# Tuning a helical minibinder against a bacterial DUF5615 protein

The starting design was a 68-residue minibinder that laid two helices against its target, a bacterial DUF5615 domain-containing protein. All structures and binding effects here were computed predictions, not measurements.

Target sequence: MRLLIDECLPQRVKFLFAEAGHDCQTVREAGLSGKENGELLAAADNKFDVLLTIDNNIRHQQSLAGRKIAILIIRPLSSDLEDIRPHVPEALRALRTIQPGQFVEVGIVP

Starting binder: SSMAEREEILRRLRIMKSIAMREKGALDDIYDYLAAKGASPEVLRRVESIISVYISMILALRQLINAV

Structure prediction before any mutation:
């Protein structure tokens, strides 16, 4: 899948998903730096299949109605790469079934 | 507060977030440079810790912008 890596993720997260065969770009690499979440989704729609993020607030602030891009939210203990890494297997499993316009959440559940 | 005051606060918060994103990007570049030069795992871990602080700040600013 074409994955867009949110600015709220360590850049090196992309390599963990690229190893599994996904086409990964960071928001910086895609030329989309500094956009608000709504603007980011509008610009990324039809160019990427999934936005990968740890910003759990995005599901409450944004609607994906009419969009093809999906959002995969990782809920790690912290933003540290080593706290994200353990959730990558679950995230990869979620990517096999994620549908257009869907919010999917993986990781630490309250 | 008035609509105009709210919009000015939002503008300032968005600028602060933009700066934090730029600094995080610079740290990503520093990490790549140090890794390519064979920096120790400890040095690279320290850079990652600083990146994590900036990510936390960006997330906090996103939340604040949405609350204002």
């Amino acid at each position: 899948m074409r994955l867009l890596i949110d600015e709220c993720l360590p850049q090196r997260v992309k390599f963990l998903f690229a190893e599994a065969g996904h086409d990964c770009q960071t928001v910086r690499e895609a030329g989309l730096s500094g956009k608000e979440n709504g603007e980011l989704l509008a610009a990324a729609d039809n160019k990427f299949d999934v936005l990968l993020t740890i910003d759990n607030n995005i599901r409450h602030q944004q609607s994906l109605a009419g969009r093809k891009i999906a959002i995969l939210i990782i809920r790690p203990l912290s933003s540290d790469l080593e706290d994200i890494r353990p959730h990558v297997p679950e995230a990869l499993r979620a990517l096999r079934t994620i549908q257009p316009g869907q919010f999917v959440e993986v990781g630490i559940v309250p | 507060s008035s609509m105009a005051e709210r919009e000015e606060i939002l503008r300032r918060l968005r600028i602060m977030k933009s700066i934090a994103m730029r600094e995080k990007g610079a740290l990503d570049d520093i990490y790549d440079y140090l890794a390519a030069k064979g920096a120790s795992p400890e040095v690279l871990r320290r850079v990652e810790s600083i990146i994590s602080v900036y990510i936390s700040m960006i997330l906090a600013l996103r939340q604040l912008i949405n609350a204002v």

Helix 1 made mostly polar contacts: binder Lys17 and Asp29 formed salt bridges with target Glu36 and Arg28, respectively, and binder Lys24 hydrogen-bonded to the backbone of target Leu9. On helix 2, Ile55 and Leu59 rested against target Cys8 and its neighbors, flanked by binder Ser52 and Arg62.

## The Ser79 loop and the middle of helix 1

Round 1 tried S52N, and predicted binding was essentially unchanged. Binder Ser52 had hydrogen-bonded to target Ser79, whereas asparagine only brushed Pro10, Ser79 and Asp80. The contacts did not explain why that loss was tolerated, and serine stayed.

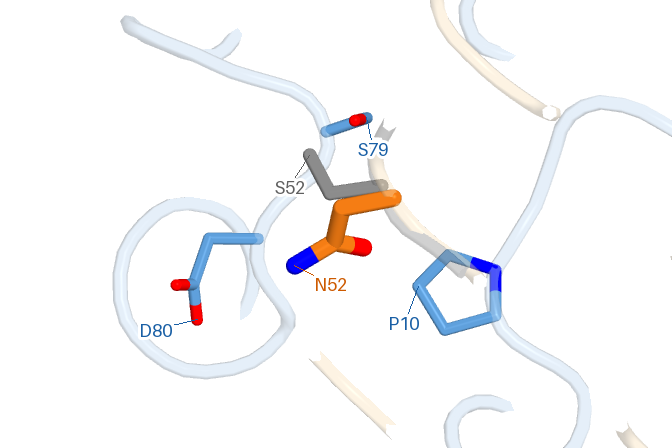
S52N beside target Pro10, Ser79 and Asp80, with the old side chain gray, the new one orange and target residues blue. Here and below, any dashes link polar atoms that lie close in one sampled model; some don't hold up in repeat predictions, and the text doesn't count them.

Once R14N/D28Y was introduced in round 2, the design became a far weaker binder in the prediction. Binder Arg14 had grazed target Glu36 and Asp28 had leaned on target Gln11. The variant could not be placed reliably, and neither substitution could be blamed individually.

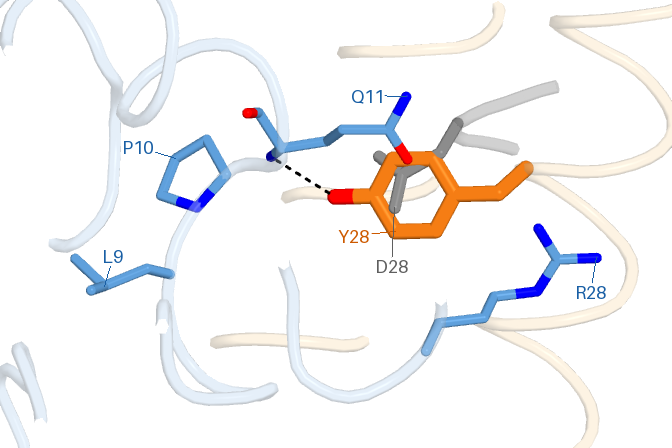
D28Y with target Leu9, Pro10, Gln11 and Arg28.

Taken as a pair, K24S/D29E in round 3 was predicted to disfavor binding. Ser24 lost lysine's bond to the target Leu9 backbone, and Glu29 made no lasting contact. Target Arg28 formed a salt bridge with binder Asp28 instead and lost its bond to the binder's Gly25 backbone.

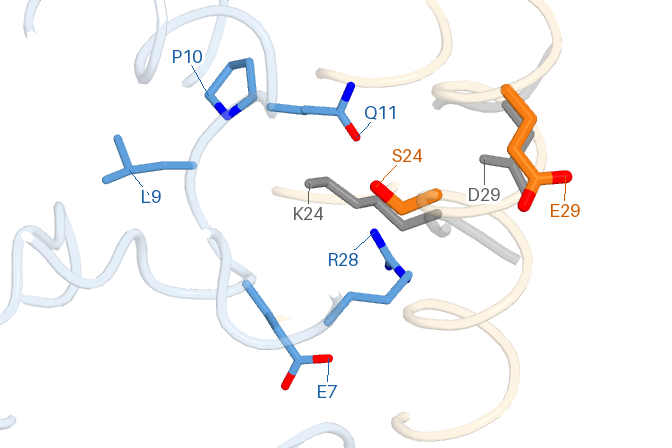
K24S/D29E with target Glu7, Leu9, Gln11 and Arg28.

With I15A swapped in for round 4, the design was expected to bind much like the incumbent, still the starting sequence. Neither side chain engaged the target consistently, which probably explained the indifference.

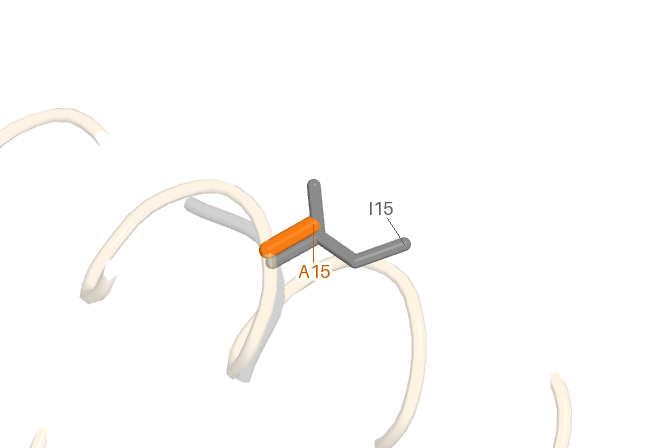
I15A, with no target residue close enough to draw.

## Facing target Arg28 and Glu7

In round 5, G25N/E48G appeared strongly beneficial to predicted binding, and the variant became the incumbent. Binder Asn25 lay against target Arg28, replacing glycine's backbone hydrogen bond, while position 48 remained marginal. Binder Asp28 and Asp29 gained hydrogen bonds to target Gln11, and binder Tyr31 reached target Leu81. Helix 1 may have seated better, but the credit could not be divided between the substitutions.

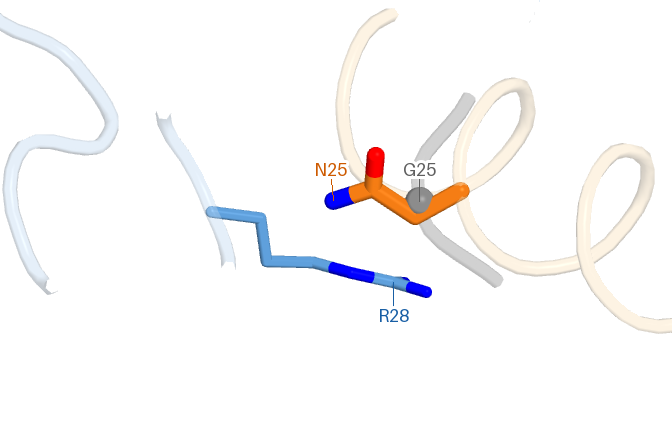
G25N beside target Arg28.

For K24F in round 6, the computed change in binding was a large decrease. Binder Lys24 had by then been bonding to the backbone of both target Glu7 and Leu9. Phenylalanine, which cannot donate side-chain hydrogen bonds, settled on target Pro10, and binder Tyr31 left target Leu81. Extra packing nearby apparently did not compensate.

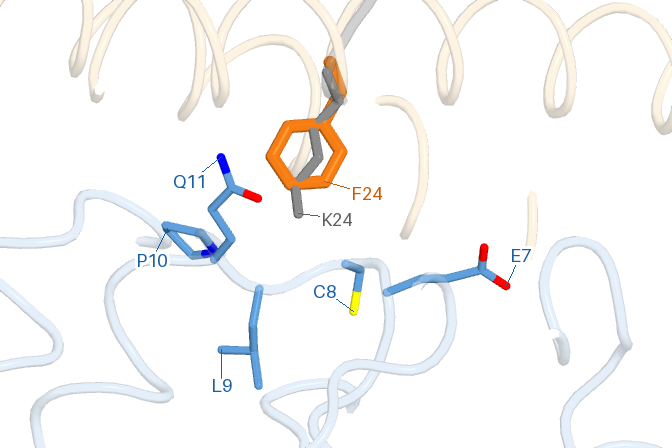
K24F with the target stretch from Glu7 to Gln11.

Once M21I went in for round 7, the design became a tighter predicted binder, and the substitution was kept. Isoleucine sat against target Glu7 as methionine had, while binder Asp29 lost its bond to target Gln11 and binder Ile58 left target Cys8. A less flexible side chain may have helped, though the contacts showed no clear cause.

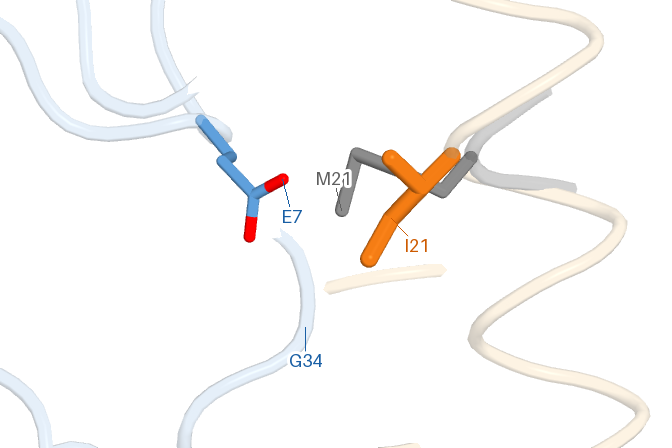
M21I near target Glu7 and Gly34.

## Polar positions on helix 2

Retried on its own in round 8, S52N appeared to disfavor computed binding. In this incumbent, binder Ser52 bonded to target Ser79 and the Asp80 backbone and nestled against Asp80, whereas asparagine kept only a bond to Ser79. Serine probably had more to lose than in round 1.

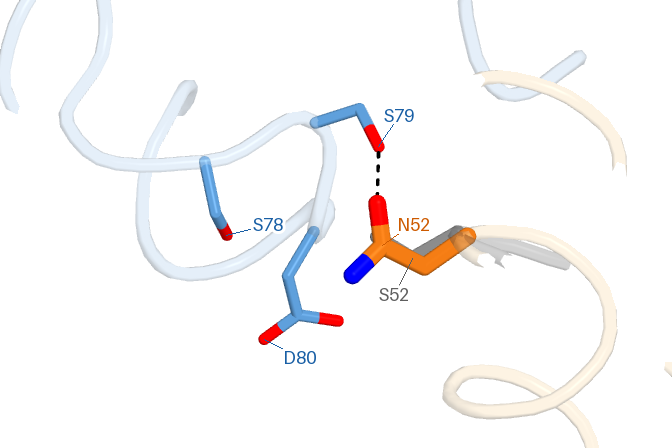
S52N with target Ser78, Ser79 and Asp80.

Swapping in Q63F for round 9 left predicted binding about level with the incumbent. Binder Gln63 had rested on target Asn57, which the ring merely skimmed, suggesting that this contact mattered little. Glutamine stayed.

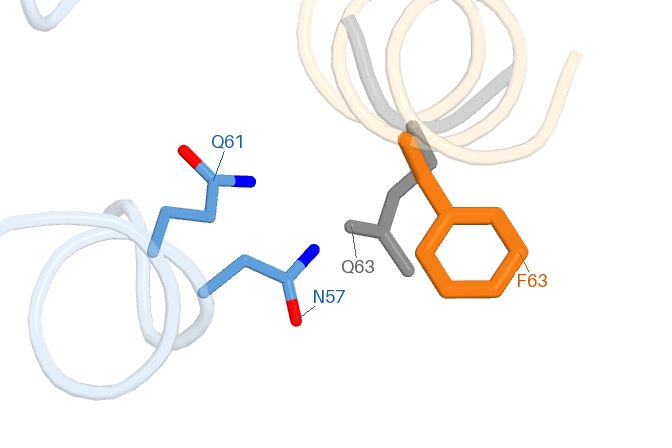
Q63F near target Asn57 and Gln61.

## The charged face of helix 1

D28N, in round 10, appeared highly detrimental to modelled binding. Both side chains lay against target Gln11 and bonded to its backbone, so the contacts did not account for the drop. The negative charge may have mattered, since a carboxylate is a strong acceptor for a backbone NH and target Arg12 and Arg28 were nearby.

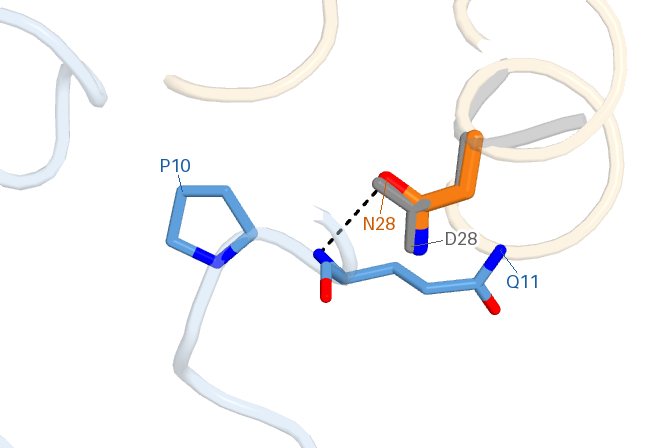
D28N beside target Pro10 and Gln11.

For K17R/D29E in round 11, the predicted change in binding was a decrease. The salt bridges to target Glu36 and Arg28 both survived. The longer side chains may have fitted less comfortably, but although D29E had also featured in round 3, it was never tested alone.

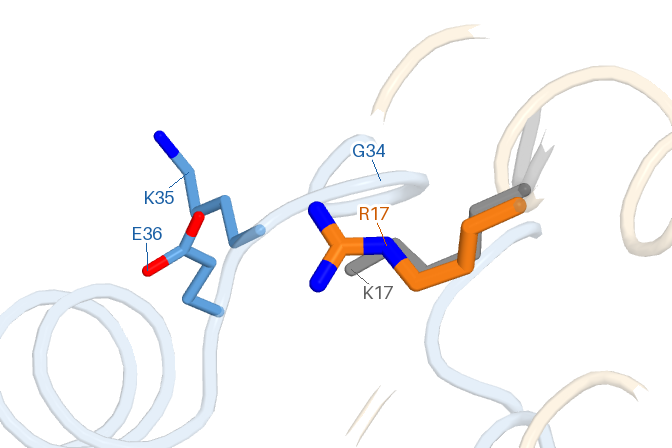
K17R with target Gly34, Lys35 and Glu36.

With K24R introduced in round 12, the design was predicted to bind more weakly. Arginine kept the bonds to the target Glu7 and Leu9 backbone. Despite new hydrogen bonds elsewhere, binder Asp28 and Ser52 lost theirs to the backbone of target Gln11 and Asp80, and binder Asp32 lost a salt bridge to target Arg12. The bulkier group perhaps nudged the binder out of position.

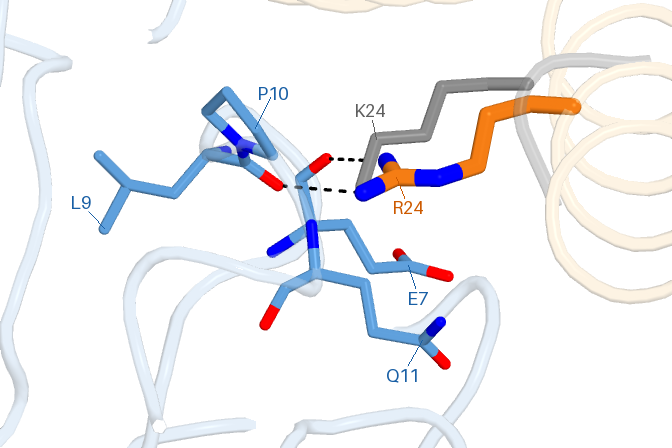
K24R with target Glu7, Leu9, Pro10 and Gln11.

## Along helix 2

Taken on its own, R45K in round 13 appeared neutral for predicted binding and was not kept. Binder Arg45 had only grazed target Asp80 and Glu82, so presumably little was lost when lysine made no stable contact.

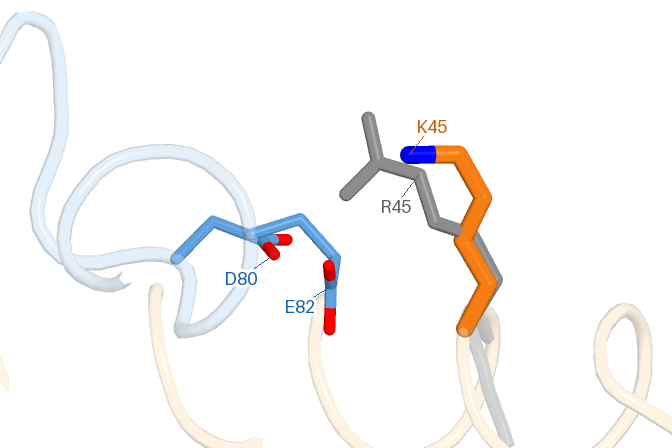
R45K near target Asp80 and Glu82.

Round 14 swapped in I50M, giving a stronger predicted binder and a new incumbent. Neither residue held a contact with the target, so the interface offered no explanation. An effect on the binder's own helix packing was one possibility.

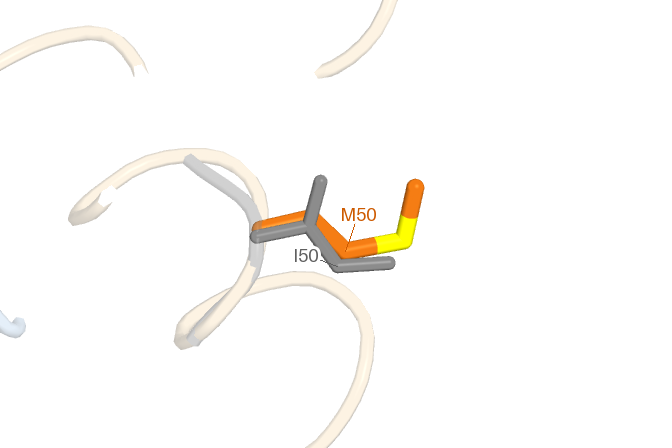
I50M, with no target residue near enough to show.

In round 15, I55K appeared severely detrimental to computed binding. Binder Ile55 had covered target Cys8, Leu9, Pro10 and Ser79, and with lysine no dependable binding arrangement emerged. Burying a charge against this largely nonpolar patch was the likely problem.

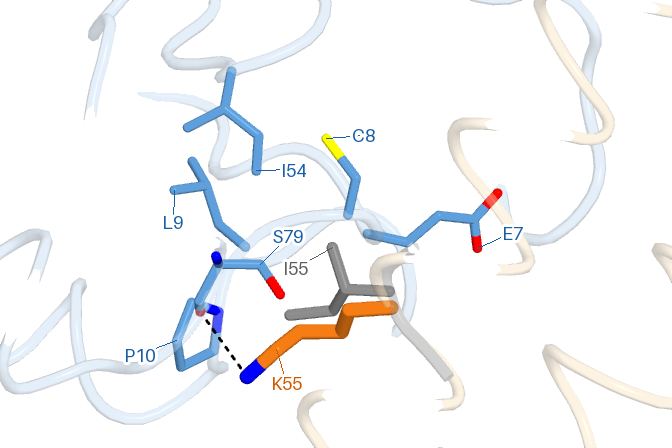
I55K with target Cys8, Leu9, Pro10 and Ser79.

## Opposite target Gln11, Glu36 and Asp55

For D28F in round 16, predicted binding fell sharply. The ring lay against target Gln11 and Arg12 but gave up aspartate's bond to the Gln11 backbone. Binder Asn25 gained a bond to target Gln11, while binder Lys24 and Asp32 lost theirs to target Leu9 and Gln11, and binder Ile51 left target Pro10. As with D28N, removing the carboxylate seemed costly.

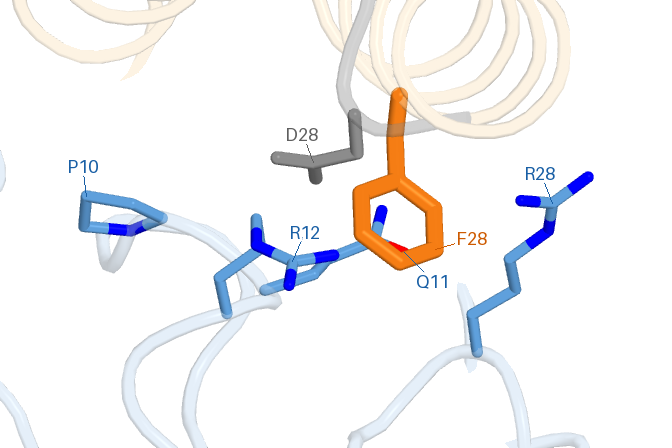
D28F with target Pro10, Gln11, Arg12 and Arg28.

Once K17N/R62N was introduced in round 17, the design became a much weaker predicted binder. Binder Lys17 had paired with target Glu36 and bonded to the Gly34 backbone, and binder Arg62 had bridged target Asp6 and Asp55. The short, neutral asparagines kept none of these bonds. A new salt bridge from binder Arg14 to target Glu36 apparently could not offset the combined loss.

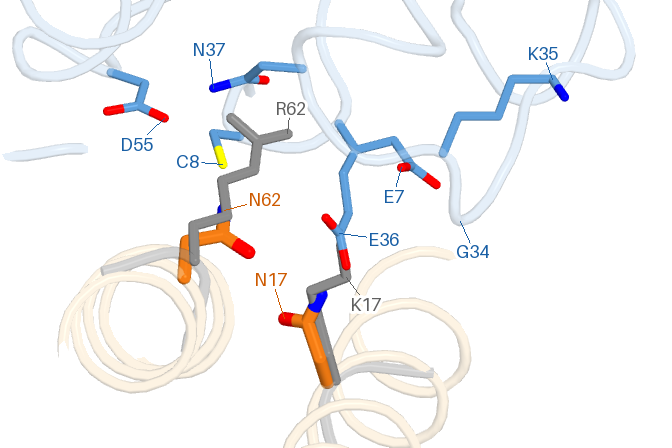
K17N/R62N with target Cys8, Gly34, Glu36 and Asp55.

Taken alone, R62Y in round 18 was predicted to disfavor binding strongly. Tyrosine bonded to the backbone of target Lys35 and leaned on Glu36, but the salt bridges to target Asp6 and Asp55 were gone. This suggested that the acidic pair needed a positive partner.

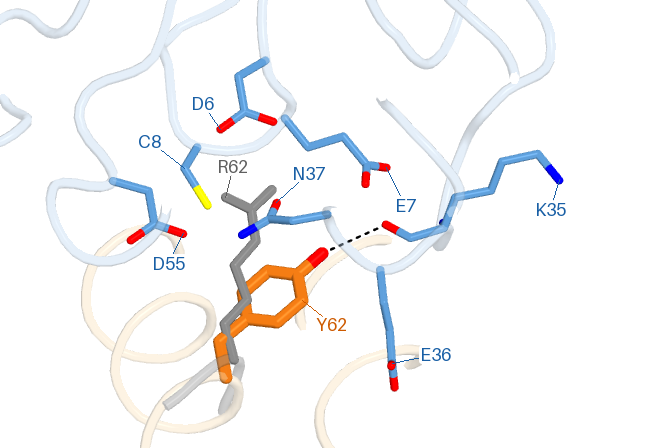
R62Y with target Asp6, Lys35, Glu36 and Asp55.

## The whole interface

The best design carried M21I/G25N/E48G/I50M. It had a confidently modelled interface and was predicted to bind far better than the start.

Final binder: SSMAEREEILRRLRIMKSIAIREKNALDDIYDYLAAKGASPEVLRRVGSMISVYISMILALRQLINAV

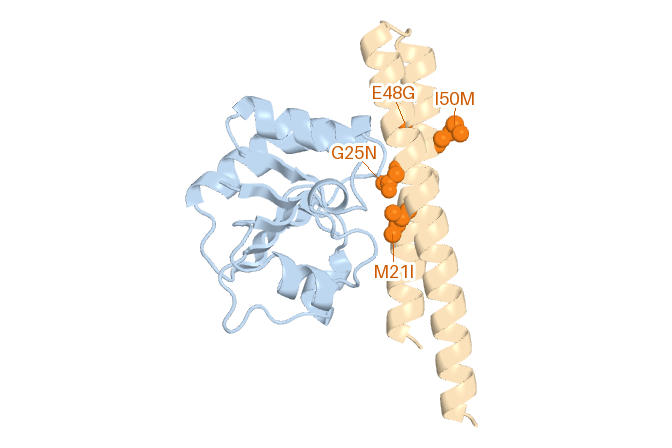
The final complex, with the target pale blue, the binder pale orange and side chains that differ from the start as orange spheres.

Against this target, the predictions favored a nonpolar center surrounded by well-matched polar groups. Binder Ile55 and the untested Ile51 and Leu59 covered the target's Cys8 to Pro10 loop. Around them, the preferred binder residues were lysine at 24 for the target Glu7 and Leu9 backbone, aspartate at 28 for the Gln11 backbone, and arginine at 62 for Asp6 and Asp55. Isoleucine beat methionine at 21, and a small serine suited 52 once it also engaged target Asp80.

Support for binder Lys17, Asn25, Asp29 and Gly48 came only from paired substitutions, and Met50 helped without a steady target contact. Positions 15, 45 and 63 tolerated the changes tried. The predictions argued against lysine at 55, aromatic rings at 24, 28 or 62, and even conservative swaps such as D28N and K24R, which preserved their local contacts and still fared worse.